The target was a glycosyl transferase family 1 domain-containing protein, or possibly one domain of it.

Target sequence: MKIAVLHAYPPEPDGLSIQGYLLYRGLKKIGIDCMPCHYNPSFQKQWVLSAYKPDVAIGIGSWTYTPNIVTSPQNNGVTPIPWFVANGWVANYHKILSELPLGFTTSQWVKDTFKRDGVDVKNYKVLPIGFDPEEIKPIPRTDPKIVCLREMLGVQPHEKMILTVGGDATSKGAQEMFKALAEIDKDFKDWKYVIKASESECAEGHNEEEDNLIDELELDRGKIVRLSGMYSHDFMAYLLSACDIYAAPSRLEGFGMIQMEANACGRPVISINVGGPVDTIVHGRTGFLAEVGETVKLHEEFAYEWMGFDADYKIKFDKPKVFAYRASIPDLVKYTKQLLTDDKLREEMGQNGYEHAMQNFQYPDVAKKAVGMIQETLGIE

Starting minibinder: MTEKERQILQLQYKLERVLEIKKDDFSAEDVKEIRRQFGEIMIKDGEVDMHASIIFLIQVLFSN

Modelled complex:
Amino acid sequence: MKIAVLHAYPPEPDGLSIQGYLLYRGLKKIGIDCMPCHYNPSFQKQWVLSAYKPDVAIGIGSWTYTPNIVTSPQNNGVTPIPWFVANGWVANYHKILSELPLGFTTSQWVKDTFKRDGVDVKNYKVLPIGFDPEEIKPIPRTDPKIVCLREMLGVQPHEKMILTVGGDATSKGAQEMFKALAEIDKDFKDWKYVIKASESECAEGHNEEEDNLIDELELDRGKIVRLSGMYSHDFMAYLLSACDIYAAPSRLEGFGMIQMEANACGRPVISINVGGPVDTIVHGRTGFLAEVGETVKLHEEFAYEWMGFDADYKIKFDKPKVFAYRASIPDLVKYTKQLLTDDKLREEMGQNGYEHAMQNFQYPDVAKKAVGMIQETLGIE
Amino acid sequence: MTEKERQILQLQYKLERVLEIKKDDFSAEDVKEIRRQFGEIMIKDGEVDMHASIIFLIQVLFSN
């Protein structure tokens, strides 16, 4: 069996590139003949598809942004196996997606979203994203780099550090966390909320909404720490190990790679009881999943030419097709306060999270699962 | 002492903490260049740029 992995080269620090490169490394580690390439058209991609001649091409992406993970293999006589990360709705190509011999989704929620939007999902299998335990691992709180990092972030030794990481902090639930922390601060004050975000991935207006909300809630800005910038490969393990609680009650989440990585660093996770986090977090054992407090239903969305439409325009839906969520603020208050104030529980859930990640999400085991599903479904050896 | 002067002294202290942790990773020439670069980063338009300074310090702390 020869496998090409689209979105696996060059290895970039973004989540889709990490997902693809980890799969490629996992395939290599288990002895599969495989080649990584870019997801965009290039001479290299064309050579891999036409001269290397893989049996299958596994493409990482979302349909909204990277439809060529399906179409490029098909145009070269290669069987496509897209590994989809959802954007909350399926905009186009429903017939092509329904006729695929095999597709992967990063979570059950992604598969359910495809079914909701009219894709026949009989040939879709759930394949979680892996991690490398030599790169993402617990680092002791006494490590001089951890101590120094907490000092740089202004986190005092007696304070608990809550961390959110994402290109768009609002999409990871930071605004819901502000509301919960405003309530918690009435009777527990020894916390700092660190938000690591990317300027290039922030949705328009979300930074202003966050700042306005902090003011409206009368939160102490000295307790909200923002971090941006580019860091070395090993930084993420230190950042995750520096926190006491990882919090991402995401508004829309296809898998929750950083929630899983926080568990792999031995940190308990607060997230939401919908979407990808349901597959990665074990409620009451490795963290807490707040109930959905509000469902945002959209009756319109922008469609773009790169999605396969004739032009850019706004689609109006007779029934809502795009859904986003807001975590229950009372649940966030309850669970966050419990983890802030109960050291034994927090430490126990963190250890359970580490064990869960090691048992379920190591990158070579994910590659074995992918190969097994290919063999079973397609009969390729 | 002004608030600006206090902030600069705090940032210089943080740099020394980072350089001590990384003392086996840097030559004397590396340290000299790091101090020079940090001096340029701390001040933007006559004001202390606390955010850029902290980013730089964390980047040095985790450099290879």
């Amino acid at each position: 069996m020869k496998i090409a992995v689209l979105h696996a080269y060059p290895p970039e620090p973004d989540g889709l590139s990490i997902q693809g490169y980890l799969l490629y490394r996992g395939l290599k580690k288990i002895g599969i003949d495989c080649m990584p390439c870019h997801y965009n058209p290039s001479f290299q991609k064309q050579w891999v598809l036409s001269a290397y001649k893989p049996d299958v091409a596994i493409g990482i992406g979302s349909w909204t942004y990277t439809p060529n993970i399906v179409t490029s293999p098909q145009n070269n006589g290669v069987t496509p196996i897209p590994w989809f990360v959802a954007n909350g709705w399926v905009a186009n190509y429903h017939k092509i997606l329904s006729e695929l011999p095999l597709g992967f989704t990063t979570s059950q929620w992604v598969k359910d979203t495809f079914k909701r939007d009219g894709v026949d999902v009989k040939n879709y299998k759930v394949l979680p994203i892996g991690f490398d335990p030599e790169e993402i691992k617990p680092i002791p709180r006494t490590d001089p780099k951890i101590v120094c990092l907490r000092e740089m972030l202004g986190v005092q030794p007696h304070e608990k550090m809550i961390l959110t990481v994402g290109g768009d902090a609002t999409s990871k639930g930071a605004q819901e966390m502000f509301k919960a922390l405003a309530e918690i601060d009435k009777d527990f004050k020894d916390w700092k909320y660190v938000i690591k975000a990317s300027e290039s991935e922030c949705a328009e207006g979300h930074n202003e909404e966050e700042d306005n909300l902090i003011d409206e809630l009368e939160l102490d800005r000295g307790k909200i720490v923002r971090l941006s910038g580019m860091y070395s490969h090993d930084f993420m393990a230190y950042l995750l190990s520096a926190c006491d609680i990882y919090a991402a009650p995401s508004r829309l989440e296809g898998f929750g790679m950083i929630q899983m990585e926080a568990n792999a660093c031995g940190r308990p996770v607060i997230s939401i009881n919908v979407g990808g986090p349901v597959d990665t977090i074990v409620h009451g054992r490795t963290g807490f999943l707040a109930e959905v407090g509000e469902t945002v239903k959209l009756h319109e969305e922008f469609a773009y030419e790169w999605m396969g439409f004739d032009a850019d325009y706004k689609i109006k839906f007779d029934k809502p097709k795009v859904f986003a969520y807001r975590a229950s603020i009372p649940d966030l208050v309850k669970y966050t306060k419990q983890l802030l104030t109960d050291d034994k529980l927090r430490e126990e859930m963190g250890q359970n999270g580490y064990e869960h990640a090691m048992q379920n999400f190591q990158y070579p085991d994910v590659a074995k699962k992918a190969v097994g599903m290919i063999q079973e479904t397609l009969g390729i050896e | 002492m002004t608030e600006k002067e206090r902030q600069i002294l705090q940032l210089q202290y943080k740099l020394e903490r980072v350089l001590e942790i990384k003392k086996d990773d840097f030559s004397a020439e590396d340290v000299k260049e790091i101090r020079r670069q940090f001096g340029e980063i701390m001040i933007k338009d006559g004001e202390v740029d606390m955010h850029a300074s902290i980013i730089f310090l964390i980047q040095v702390l985790f450099s290879n």

All structures and outcomes below were computed, and no affinity was measured.

## Design 1: R17Q+K22R

R17Q+K22R, in the binder's first helix, scored above the starting design and became the template. Q17 gave up a salt bridge to target E151, while R22 kept a positive charge near target K145. Elsewhere, binder V18, I55 and L61 gained nonpolar contacts, K14 left target M152, and H51 and Q59 lost hydrogen bonds. These mixed changes did not clearly explain the gain.

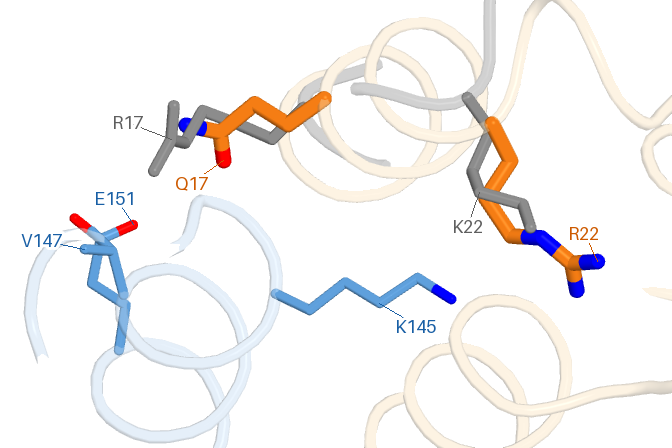
R17Q+K22R near target K145, V147 and E151, with old side chains gray, new ones orange and target residues blue. Each close-up shows one of several predicted models, with close polar atoms joined by dashes; the discussion ignores those that don't recur across predictions.

## Design 2: V18F+Q59V

With V18F+Q59V, computed binding went down sharply. V18, in the first helix, had rested against target M152, and Q59, in the third, against target Y231. The variant could not be placed reliably, so crowding by the larger phenylalanine was only a conjecture.

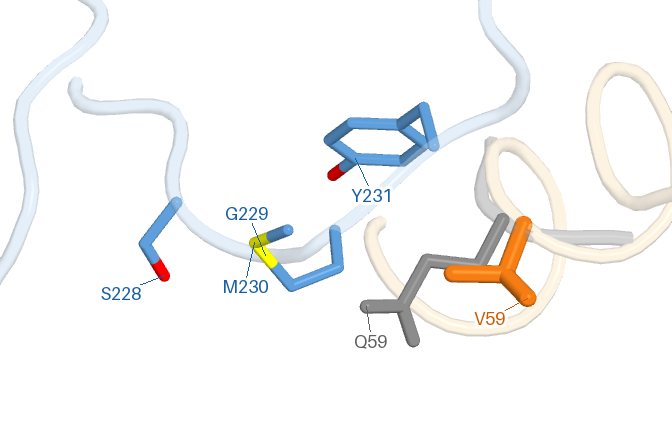
Q59V beside target S228, G229, M230 and Y231.

## Design 3: L9A+Q17K

L9A+Q17K ranked better and was carried forward. Position 9 had no consistent target contact before or after. Lysine at 17 restored the salt bridge to target E151, a plausible source of the gain, although design 1 had improved while losing that bridge.

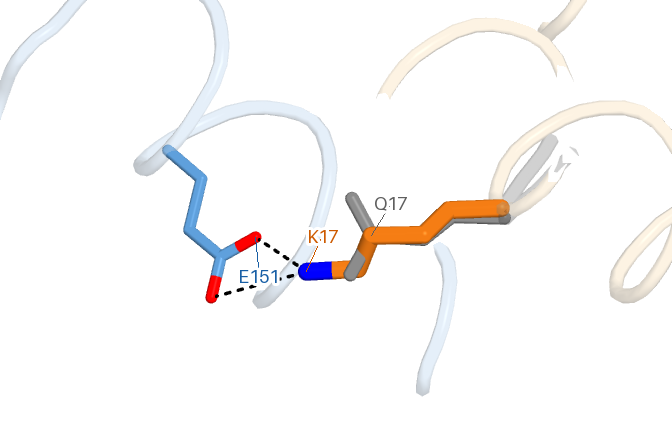
Q17K beside target E151.

## Design 4: K14H+L61V

K14H+L61V scored level with the template and was not kept. In this template, first-helix K14 touched target M152, and histidine reached E151 as well. In the third helix, the shorter V61 retained target K145 but lost C148. A gain and a loss may have cancelled.

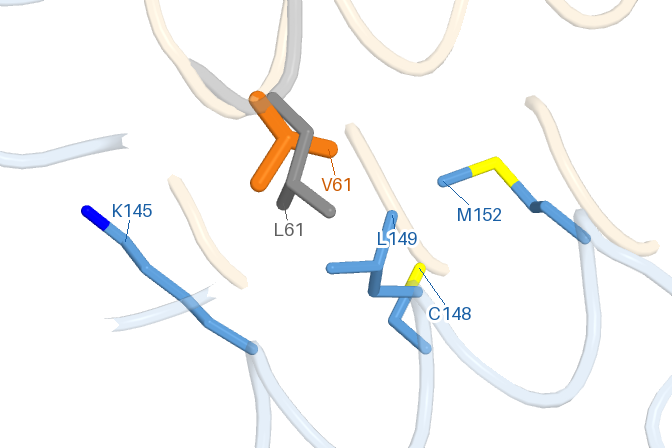
L61V with target K145, C148, L149 and M152.

## Design 5: Q59R+L61I

Q59R+L61I ranked far worse. R59 still lay against target Y231, and I61 against K145 and C148, so the contacts left the drop unexplained. The added charge or isoleucine's branching near the backbone might have been responsible.

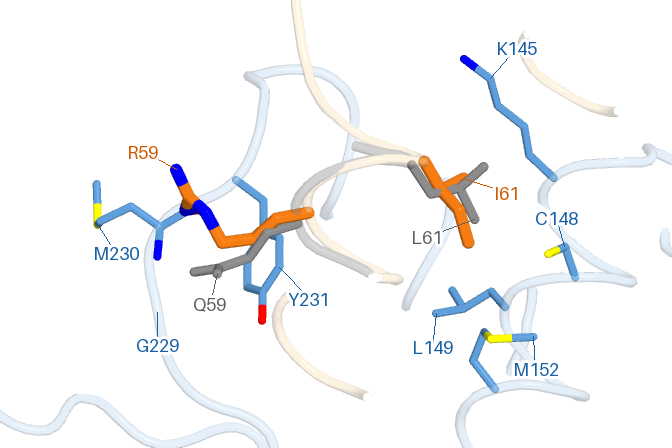
Q59R+L61I with target K145, C148, L149, M152 and G229 to Y231.

## Design 6: H51Q+F62Y

Computed binding went down with H51Q+F62Y. Q51, in the third helix, lost histidine's contact with target R226 and only grazed S228. F62, in the binder's terminal loop, had nestled among target K145, L149, Y231, F235 and Y238. Tyrosine added a hydrogen bond to the K145 backbone but lost Y231 and the backbone-to-backbone bond with S232, suggesting that its hydroxyl disturbed the fit.

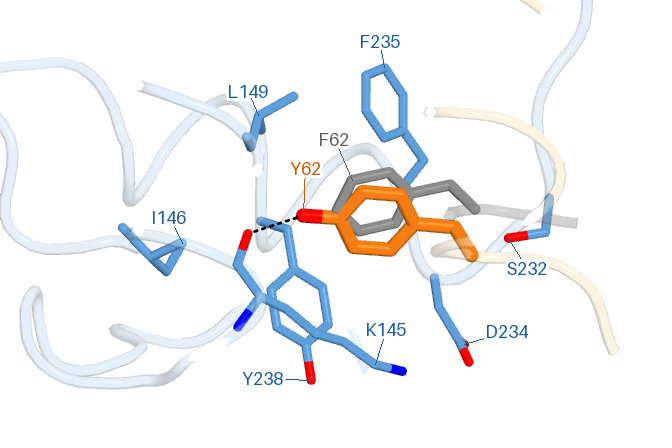
F62Y among target K145, L149, S232, F235 and Y238.

## Design 7: K14D+L61V

K14D+L61V scored below the template. V61 again lost target C148, while D14 stayed against M152. Because design 4 shared L61V and held level, aspartate was evidently less suitable than histidine at 14, perhaps because target E151 repelled it.

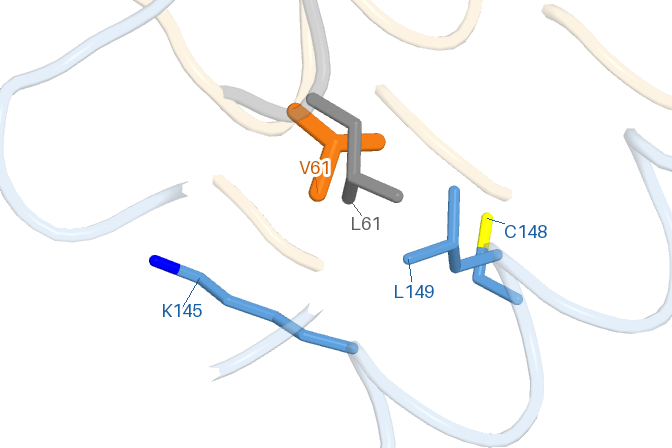
L61V with target K145, C148 and L149.

## Design 8: L61Y

L61Y alone ranked much worse. Leucine had fitted against K145 and C148 on a target helix, whereas the tyrosine variant had no dependable binding geometry. The site probably lacked room for an aromatic ring.

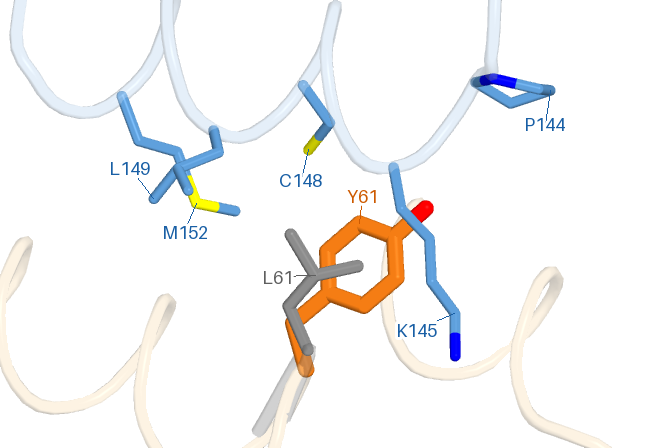
L61Y near target P144, K145, C148, L149 and M152.

## Design 9: K14F

K14F raised computed binding and gave the next template. Lysine had touched target M152, and phenylalanine covered both M152 and E151. Binder K17 also gained target C148, and I21 gained K145. A broad, nonpolar ring seemed to suit the methionine and settle the first helix against the target.

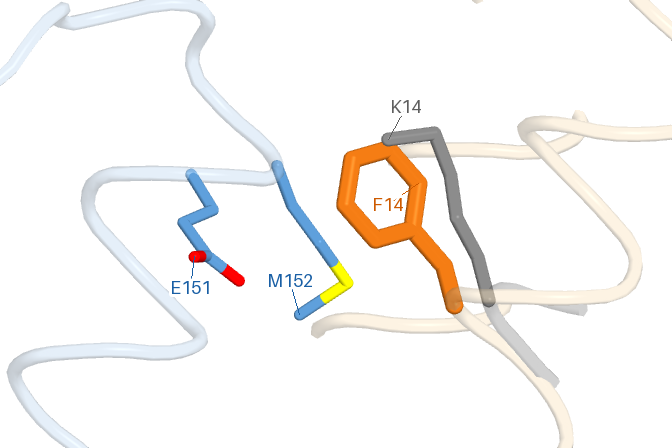
K14F against target E151 and M152.

## Design 10: L61M+F62L

L61M+F62L scored far below the template. M61 extended its contacts to target L149 and M152, but L62 lost L149, Y231 and the backbone hydrogen bonding to S232. Methionine's extra reach apparently could not replace the aromatic anchor, though neither edit was tested alone.

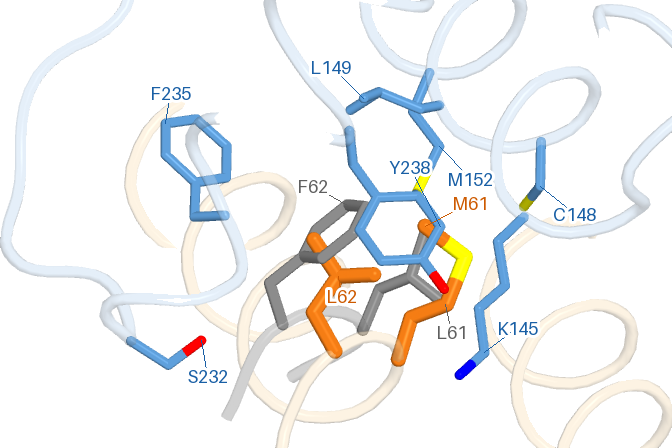
L61M+F62L among target K145, C148, L149, M152, S232, F235 and Y238.

## Design 11: F14V+I54L

The F14V+I54L design ranked worse. V14 kept target M152 but no longer reached E151. In the third helix, L54 kept M152 and added target L227, while binder V18, I55 and I58 each lost a former partner. The result was consistent with a preference for a ring at 14, but did not isolate it.

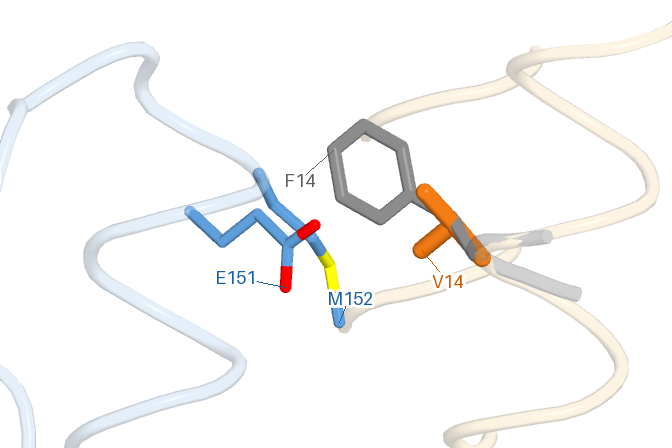
F14V beside target E151 and M152.

## Design 12: R22M+F38L

R22M+F38L left computed binding essentially unchanged, and the template stood. Methionine removed the positive charge near target K145 and made only glancing contact with it. Position 38, in the second helix, had no stable target contact with either residue. Relieving the apparent repulsion brought no evident benefit.

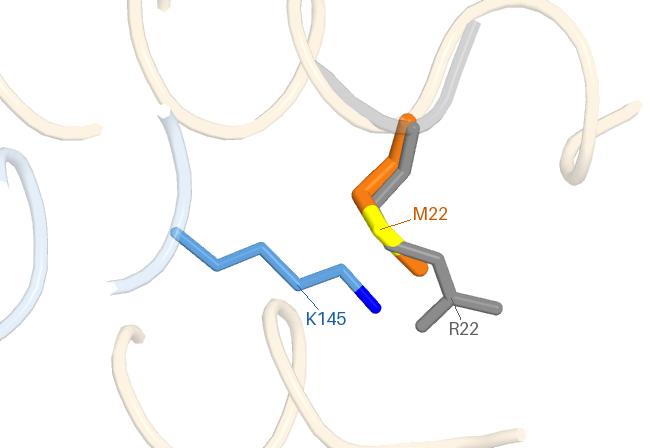
R22M near target K145.

## Design 13: Q59W+F62V

Q59W+F62V scored below the template. W59 stayed against target Y231 but lost the hydrogen bond that glutamine made to the M230 backbone in this template. The small V62 retained only F235 and Y238 and lost its bonding to S232. Either loss could have outweighed binder L61's new contacts with L149 and M152.

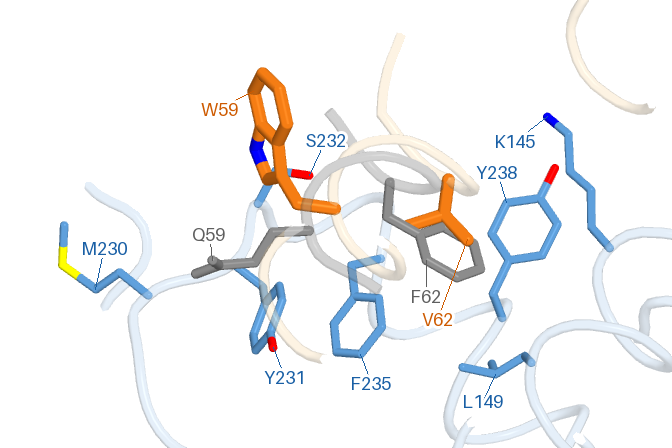
Q59W+F62V with target K145, L149, M230, Y231, S232, F235 and Y238.

## Design 14: I21A+I55G

Computed binding fell steeply with I21A+I55G. Alanine in the first helix gave up I21's contacts with target P144, K145 and C148. Glycine lost I55's contact with the target strand at L227 and merely brushed Y231. Both edits removed nonpolar surface, and glycine may also have loosened the third helix.

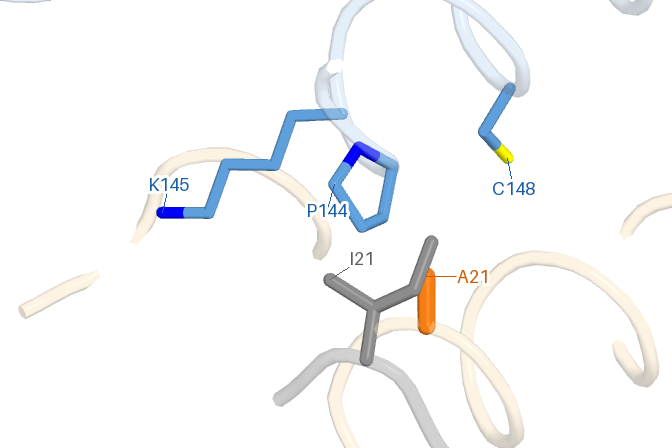
I21A near target P144, K145 and C148.

## Design 15: F14Y+K17L

F14Y+K17L ranked worse. Y14 preserved the ring's contacts and added a hydrogen bond to the backbone of target E151. L17 still met target C148 but could not form the salt bridge to E151, which was the likelier cost.

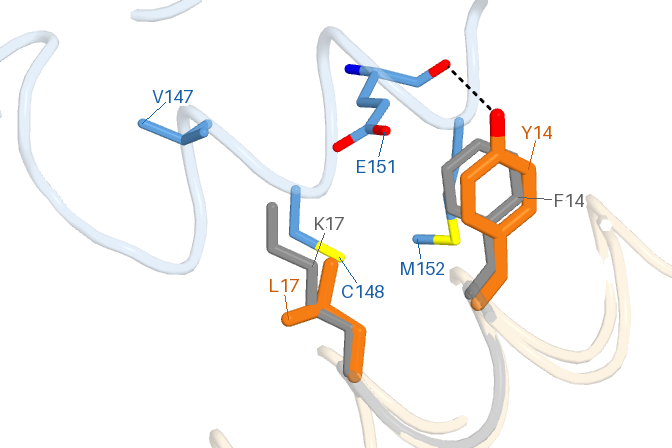
F14Y+K17L with target V147, C148, E151 and M152.

## Design 16: R22K+I54E

R22K+I54E scored below the template. Lysine, like arginine, placed a positive charge near target K145. E54 scarcely reached target M152, which isoleucine had covered. Given the apparent tolerance at 22 in design 12, the carboxylate beside a nonpolar surface was the more probable cause.

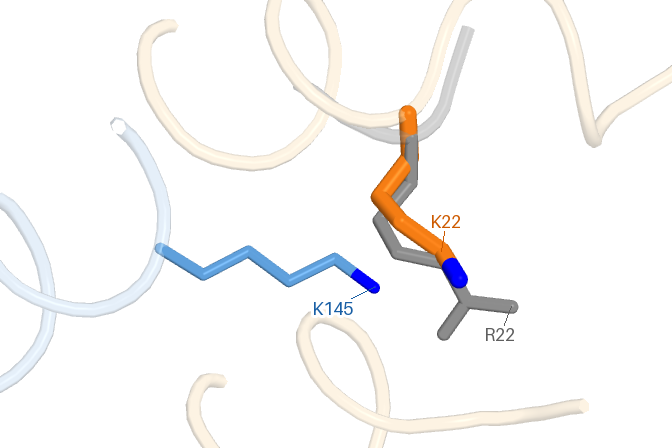
R22K near target K145.

## The final design and the target's preferences

Design 9 was the best overall and ranked far better than the start, with a confidently predicted interface. Its net edits were L9A+K14F+R17K+K22R.

Final sequence: MTEKERQIAQLQYFLEKVLEIRKDDFSAEDVKEIRRQFGEIMIKDGEVDMHASIIFLIQVLFSN

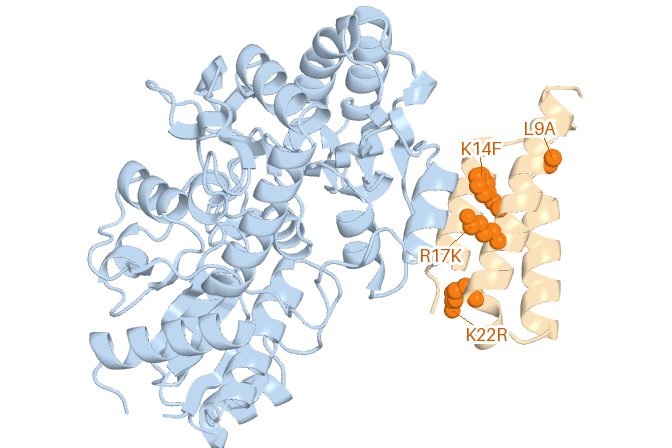
The final complex, with the target pale blue, the binder pale orange and side chains that differ from the start as orange spheres.

The predictions favored nonpolar coverage of the target helix from P144 to L153. Binder F14, V18, I54, L57 and I58 surrounded target M152, while I21 and L61 met K145 and C148, and I55 reached L227. The best-supported choices, each resting on an edit made alone, were phenylalanine over lysine at 14 and leucine over tyrosine at 61.

Paired edits further suggested keeping phenylalanine at 62, among target L149, Y231, F235 and Y238, with its backbone bonded to S232. They also pointed to lysine at 17 for target E151 and glutamine at 59 for the M230 backbone. Positions 9, 22 and 38 appeared more permissive. The changes to avoid, on these predictions, were acidic residues at 14 or 54, bulky rings at 18 or 61, and truncation at 21, 55 or 62. An added hydrogen bond did not rescue designs that gave up existing contacts.